The target was the small subunit of nitrite reductase (NAD(P)H) from Lactobacillaceae.

Target sequence: MAKEVFICNVDDLATRLGFKVINGDETVGIFKLSNGEIYAIGNECPGCGFPLTDGIVCEDTVYCALHDEQVDLKTGKELTDETGTHQVKTYPVSIKDNKVYLTI

Starting antibody Fv, numbered sequentially along each chain: VH: QVQLQQSGPEDVKPGASVKISCKASGYPERHKLGGTNWVKQSPGKGLEWLAHILQGLLKNYNPSLKSRATLTVDKSSSTVYLELRSLTSEDSSVYYCARNGGEYRGTILDYWGQGTTVTVSS VL: DIVMTQTPSSLPVSLGDQASISCRSSQSLLDSKGFNFLEWYLQKPGQSPKLLIYKASNRASGVPDRFSGSGSGTDFTLKISRVEAEDLGIYYCFQVSVFQRTFGAGTKLELK

Folding the sequences together gives this model.
Amino acid sequence: MAKEVFICNVDDLATRLGFKVINGDETVGIFKLSNGEIYAIGNECPGCGFPLTDGIVCEDTVYCALHDEQVDLKTGKELTDETGTHQVKTYPVSIKDNKVYLTI
Amino acid sequence: QVQLQQSGPEDVKPGASVKISCKASGYPERHKLGGTNWVKQSPGKGLEWLAHILQGLLKNYNPSLKSRATLTVDKSSSTVYLELRSLTSEDSSVYYCARNGGEYRGTILDYWGQGTTVTVSS
Amino acid sequence: DIVMTQTPSSLPVSLGDQASISCRSSQSLLDSKGFNFLEWYLQKPGQSPKLLIYKASNRASGVPDRFSGSGSGTDFTLKISRVEAEDLGIYYCFQVSVFQRTFGAGTKLELK
């Protein structure tokens, strides 16, 4: 059963850098864009498995630190994937009273 | 016609610092701040990867530099700088910058600067 | 760090010979998607290194088809089917599978 889980305050998130959340065996990366939008995706780089929260956000894209793989934060798709099949899971994010919630 | 132009040779004394530049031109806008790597080649020796800066922000250094190196960027001129401090004769080398030119995915180094010779002499 | 061992260190040839250069890594360079993160570079005297092969077996643009890369995991080979004068120089393998990237020590392809 999916439920909404409190994660942190909006002001706890730095722009352009990831915030790592551990959910059982899964790791989720939360990313705040320069425009204030917040997205959540699976934190393992789809091309190499390296943590995306160790990378950097530019516009709508997180860049993996290992091979500069580019992952669209809105869709979870790897834009640099030659096969068109690399993707991470996306997680709904909601903001209530300056608090960040994930649906997991 | 991607090009990487490096600054000229440096002749310095032990203990000094140098700041080497790598200016990129001819890149598509989406790759303007793409990953720039630095590679060292000592006289008569092979290549050693030193550091890279991704998207003008994320900096990673080979531990062999022992915190003596700093990467900086001038985004307006598409120029990356490598500063090396506390130089010794072991730092006398040719220093290359290299990066992906946009044809290949990832961090494949298909474009290289001409190299900057640093000579540290007492 | 990942140690890259190239053999031989020097490879004397005559023009027209077939040449074979070995590169062995201390850890597997194969990822979960079946890619080997190994590259080959050629450095001619007085020049910057130039990319020849990426992901173990893919020729870079403009590289003649007499160059071929093969291997997987820890053992990789670069072959030149017919050596030409322009192929002389130092060949380096380069692993990009982990953060601290490392080159092999190089193989000098030179005339007998």

Nothing was measured in the laboratory; every structure and every effect came from computational prediction.

The first trial, light-chain F35Y in CDR-L1, improved the modelled interface. Phe35 had made no steady contact, whereas tyrosine packed against target His86 and hydrogen-bonded to it. The added hydroxyl probably gave the ring a polar partner at this stage. The change entered the baseline.

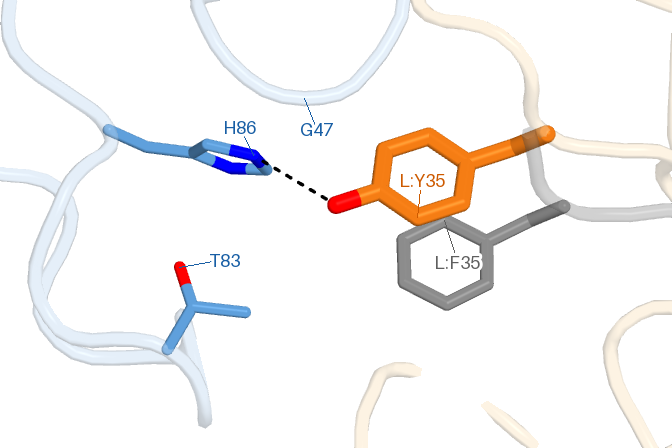
Light-chain F35Y near target Gly47, Thr83 and His86, with the old side chain gray, the new one orange and target residues blue. These views use one predicted model apiece and draw its polar contacts as dashes; the discussion ignores those that don't recur across predictions.

With heavy-chain H52I in CDR-H2, computed binding went down. His52 had only grazed target Ala65, and isoleucine made no steady contact. The hydrogen bond from light-chain Tyr35 to target His86 also disappeared, although heavy-chain Arg105 gained packing on target Thr80. The cost may have been indirect, and histidine was retained.

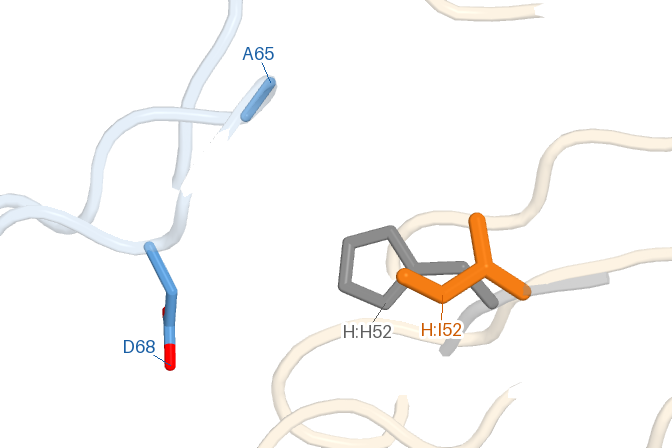
Heavy-chain H52I near target Ala65 and Asp68.

Combining light-chain F37Y in CDR-L1 with V96S and V98T in CDR-L3 gave a poorer predicted binder. Tyr37 still packed on target Cys48 and His67 and added a hydrogen bond to the Gly47 backbone. Ser96 kept the backbone hydrogen bond to target His67 but lost valine's packing there, while position 98 stayed marginal to target Leu66. Reduced nonpolar cover of His67 was a possible cause, but the effects could not be separated. None of these changes was kept.

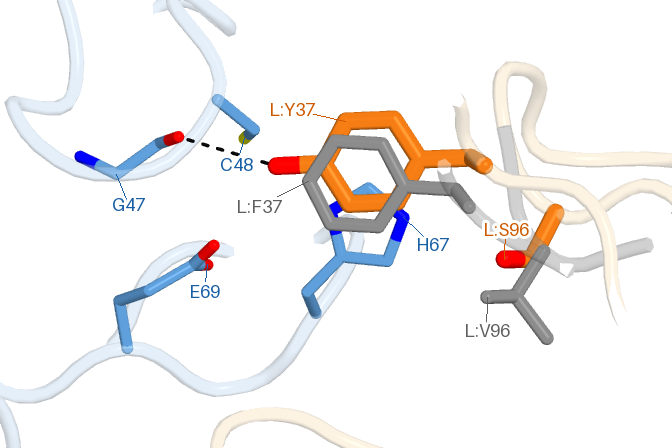
Light-chain F37Y and V96S near target Gly47, Cys48, His67 and Glu69.

The next trial joined heavy-chain H31Q and Q55M with light-chain F99L, and computed binding went up. In CDR-H1, Gln31 lost histidine's faint contact with target Gln70. In CDR-H2, Met55 preserved packing on target Ile56 and Tyr63 and extended it to Cys58, as might suit a flexible nonpolar side chain on a hydrophobic patch. In CDR-L3, Leu99 held target Phe50 and Ala65 but not Leu66.

Elsewhere, heavy-chain Leu58 gained packing on target Ile56, and heavy-chain Asn100 and light-chain Arg101 formed hydrogen bonds to the target backbone at His67 and Ala65, respectively. No single change could be credited, and all three joined the baseline.

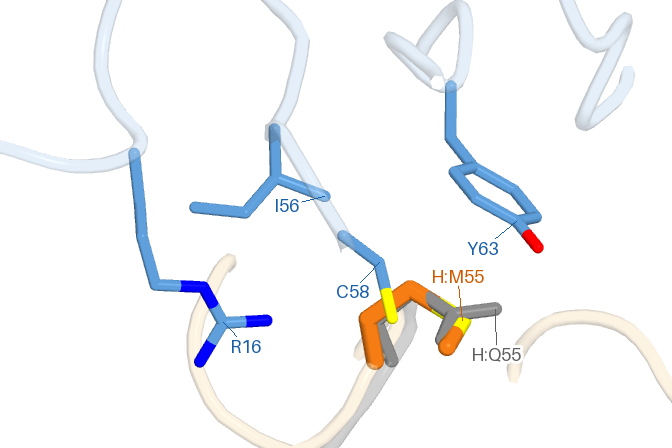
Heavy-chain Q55M near target Arg16, Ile56, Cys58 and Tyr63.

Light-chain F37Y, now tested alone, was predicted to be damaging. Phenylalanine had packed on target Cys48 and His67, but tyrosine held only His67. Light-chain Lys33 also left target Pro46, and heavy-chain Asn100 lost its bond to the His67 backbone. The hydroxyl seemed to fit poorly here, so Phe37 stayed.

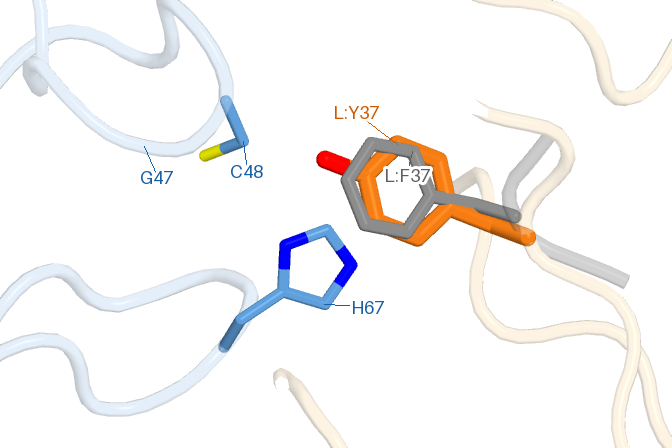
Light-chain F37Y near target Gly47, Cys48 and His67.

The modelled interface deteriorated with heavy-chain R105V in CDR-H3. Arginine had formed a salt bridge with target Glu78 and packed on Asp81; valine merely packed on Glu82. A short, uncharged side chain was probably a poor match for this acidic loop, and the change was dropped.

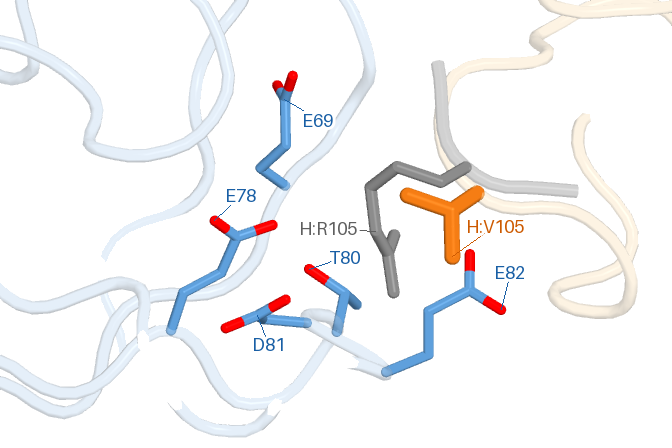
Heavy-chain R105V near target Glu69, Glu78, Thr80, Asp81 and Glu82.

Heavy-chain G35A in CDR-H1 was expected to be a much weaker binder and was rejected. The glycine backbone had hydrogen-bonded to target Asp68, which alanine hardly reached. Heavy-chain Asn100 and Ile108 lost their contacts with target His67, and light-chain Arg101 lost its bond to the Ala65 backbone. Even a methyl group apparently disturbed the close approach to this loop.

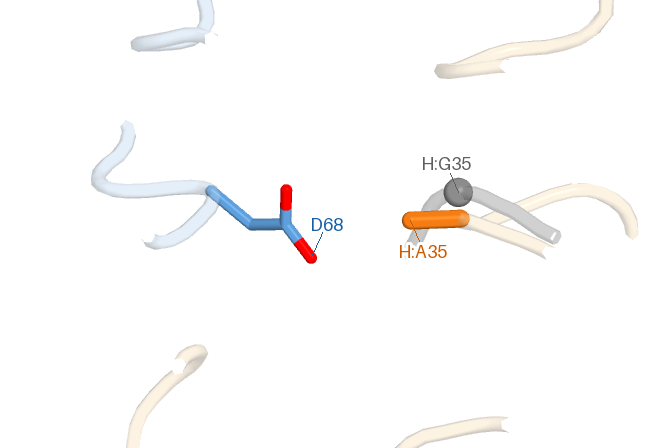
Heavy-chain G35A near target Asp68.

For heavy-chain R105T, computed binding again went down. Threonine only brushed target Thr80, Asp81 and Glu82, and the Glu78 salt bridge vanished, along with several contacts elsewhere to target Ala65 and His67. Polarity without length or charge appeared insufficient, so arginine remained.

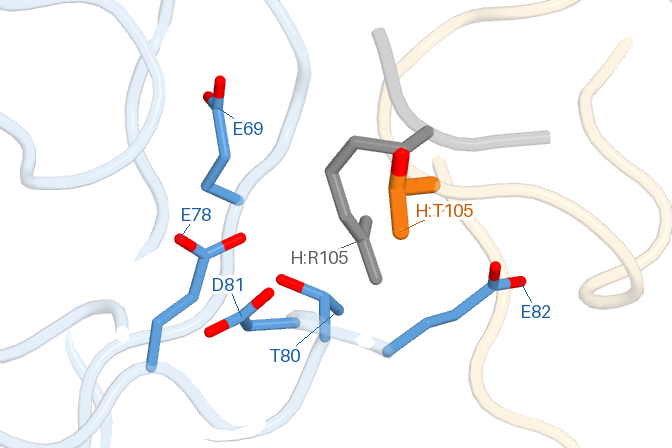
Heavy-chain R105T near target Glu69, Glu78, Thr80, Asp81 and Glu82.

Light-chain R101A in CDR-L3 produced a poorer predicted binder. Arginine had hydrogen-bonded to the backbone of target Ala65 and Leu66 and packed on Leu66, whereas alanine made no steady contact. The long side chain probably anchored the loop by donating hydrogen bonds to its carbonyls, and it was retained.

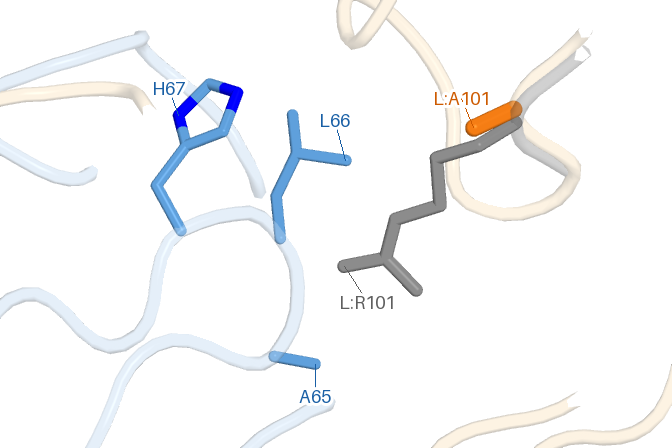
Light-chain R101A near target Ala65, Leu66 and His67.

Light-chain Y35E was predicted to be tolerated, with no clear gain or loss. In this baseline Tyr35 lay only loosely against target Gly47 and His86, and glutamate made no steady contact. The earlier hydrogen bond had already faded, which may explain why the ring was dispensable. The baseline kept tyrosine.

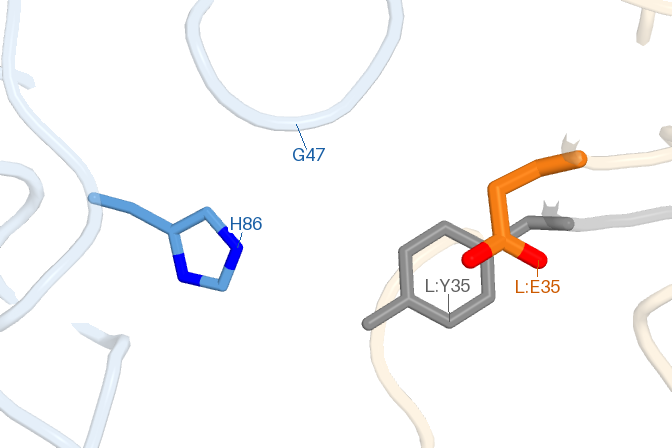
Light-chain Y35E near target Gly47 and His86.

With heavy-chain L58I in CDR-H2, the modelled interface deteriorated sharply. Leucine had packed on target Gly55, Ile56 and Ala65; isoleucine lost Ala65. Hydrogen bonds from heavy-chain Gly35 to target Asp68, heavy-chain Asn100 to His67 and light-chain Arg101 to Ala65 also broke. Because the side chains are isomers, branching next to the backbone was the likely problem. The change was discarded.

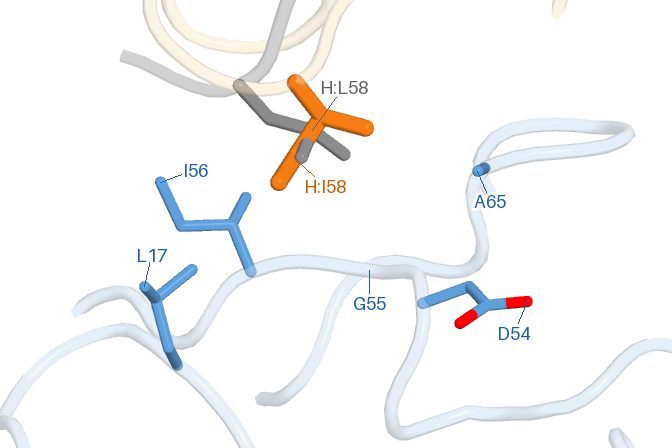
Heavy-chain L58I near target Leu17, Asp54, Gly55, Ile56 and Ala65.

Light-chain D31N in CDR-L1 was predicted to be advantageous. Aspartate had only skimmed target Gly47 and Cys48, whereas asparagine packed on Cys48 and hydrogen-bonded to its backbone. Nearby, light-chain Lys33 gained a salt bridge with target Glu44. The amide can donate a hydrogen bond, unlike a carboxylate, and removing a negative charge may also have suited this acidic target. This design became the baseline.

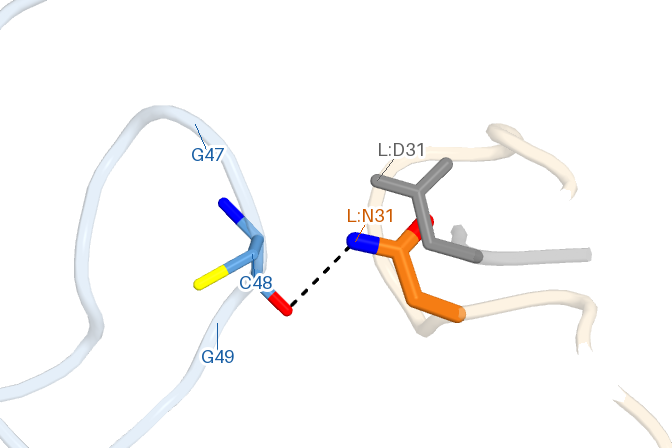
Light-chain D31N near target Gly47, Cys48 and Gly49.

Computed binding went down with heavy-chain L58A, which was not kept. Alanine held target Ile56 but lost Gly55 and Ala65, and heavy-chain Asn100 parted from target Asp68. Together with the isoleucine result, this suggested that leucine's reach to Ala65 mattered.

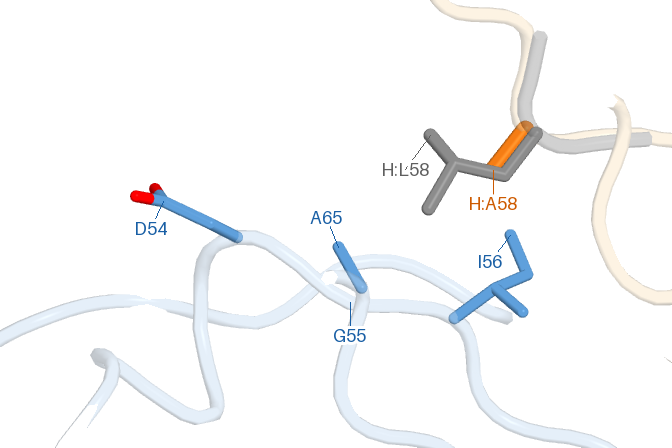
Heavy-chain L58A near target Asp54, Gly55, Ile56 and Ala65.

A design carrying heavy-chain G34N and G35N in CDR-H1 and G106E in CDR-H3 was expected to be a weaker binder. Asn34 lost glycine's slight contact with target Asp68. Asn35 packed on Asp68 and hydrogen-bonded to it in place of the backbone bond, while heavy-chain His52 lost its own bond to that residue. Glu106 packed on target His67 and Glu69 but brought negative charge close to Glu69 and Glu78. Repulsion or crowding could have been responsible, and all three glycines stayed.

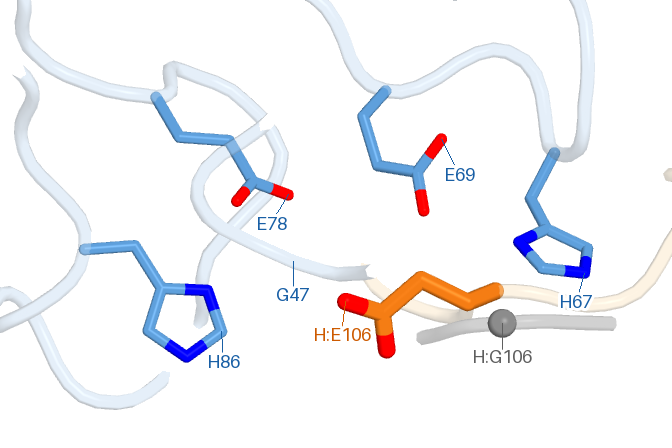
Heavy-chain G106E near target Gly47, His67, Glu69, Glu78 and His86.

Heavy-chain G106L left computed binding essentially unchanged. Glycine had scarcely met target His67, whereas leucine packed on Gly47, His67 and Glu69. However, heavy-chain Asn100 lost its contacts with target Asp68, and light-chain Asn31 stopped packing on target Cys48. Gains and losses may have cancelled, and the change was not adopted.

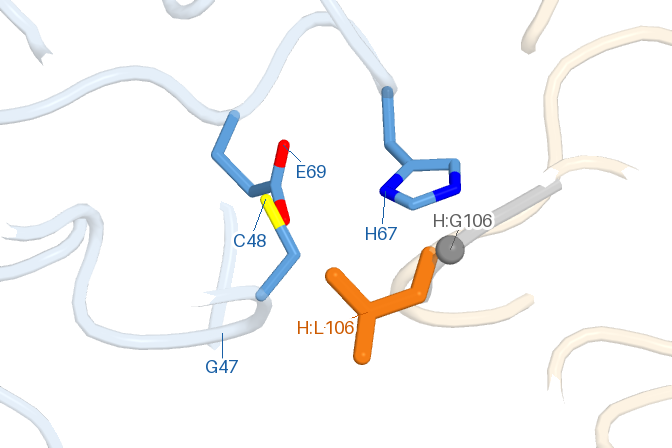
Heavy-chain G106L near target Gly47, Cys48, His67 and Glu69.

Heavy-chain R105K was predicted to be tolerated. Lysine preserved the salt bridge with target Glu78, trading arginine's contacts with Asp81 and His86 for hydrogen bonds to Thr80 and the Leu79 backbone. Set against valine and threonine, this pointed to a long, positive side chain as the requirement. The baseline kept arginine.

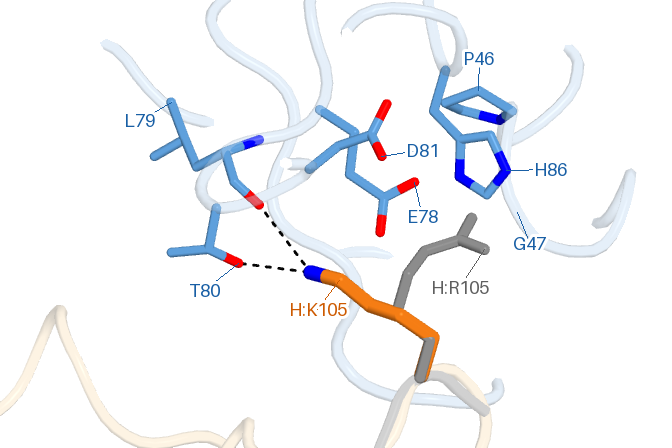
Heavy-chain R105K near target Pro46, Gly47, Glu78, Leu79, Thr80, Asp81 and His86.

The best design overall carried heavy-chain H31Q and Q55M and light-chain D31N, F35Y and F99L. It was a far better predicted binder than the start, with a confidently modelled interface.

Final sequences: VH: QVQLQQSGPEDVKPGASVKISCKASGYPERQKLGGTNWVKQSPGKGLEWLAHILMGLLKNYNPSLKSRATLTVDKSSSTVYLELRSLTSEDSSVYYCARNGGEYRGTILDYWGQGTTVTVSS VL: DIVMTQTPSSLPVSLGDQASISCRSSQSLLNSKGYNFLEWYLQKPGQSPKLLIYKASNRASGVPDRFSGSGSGTDFTLKISRVEAEDLGIYYCFQVSVLQRTFGAGTKLELK

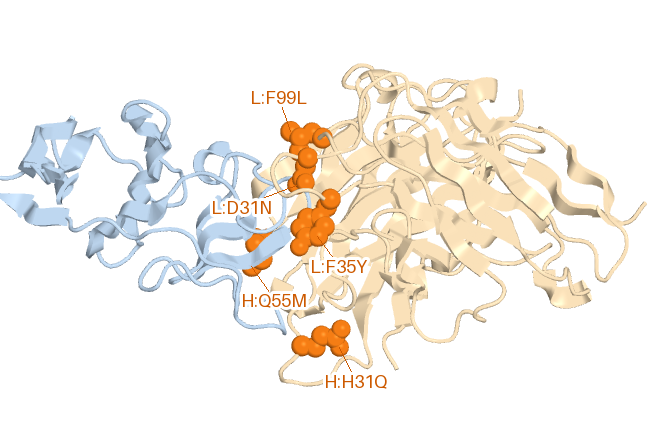
The final complex, with the target pale blue, the binder pale orange and side chains that differ from the start shown as orange spheres.

Overall, the predictions favored a close fit around the target's Ala65–Asp68 loop. Heavy-chain Gly35, His52 and Asn100 and light-chain Val96 and Arg101 supplied its hydrogen bonds, while heavy-chain Ile108 and light-chain Phe37 and Val96 covered His67. Nonpolar side chains suited the adjoining surface: heavy-chain Leu54, Met55, Leu57 and Leu58 around target Ile56, and light-chain Leu99 on target Phe50. The models also favored a long, positive residue at heavy-chain 105 facing target Glu78, and a neutral amide at light-chain 31 facing the target's Cys48 backbone. Light-chain 35 and heavy-chain 106 allowed some variation.

The predictions argued against adding a side chain at heavy-chain 35, replacing heavy-chain His52 with isoleucine, shortening or β-branching heavy-chain Leu58, adding a hydroxyl to light-chain Phe37, and putting short, uncharged residues in place of heavy-chain Arg105 or light-chain Arg101. Less certainly, they disfavored negative charge near target Glu69 and Glu78.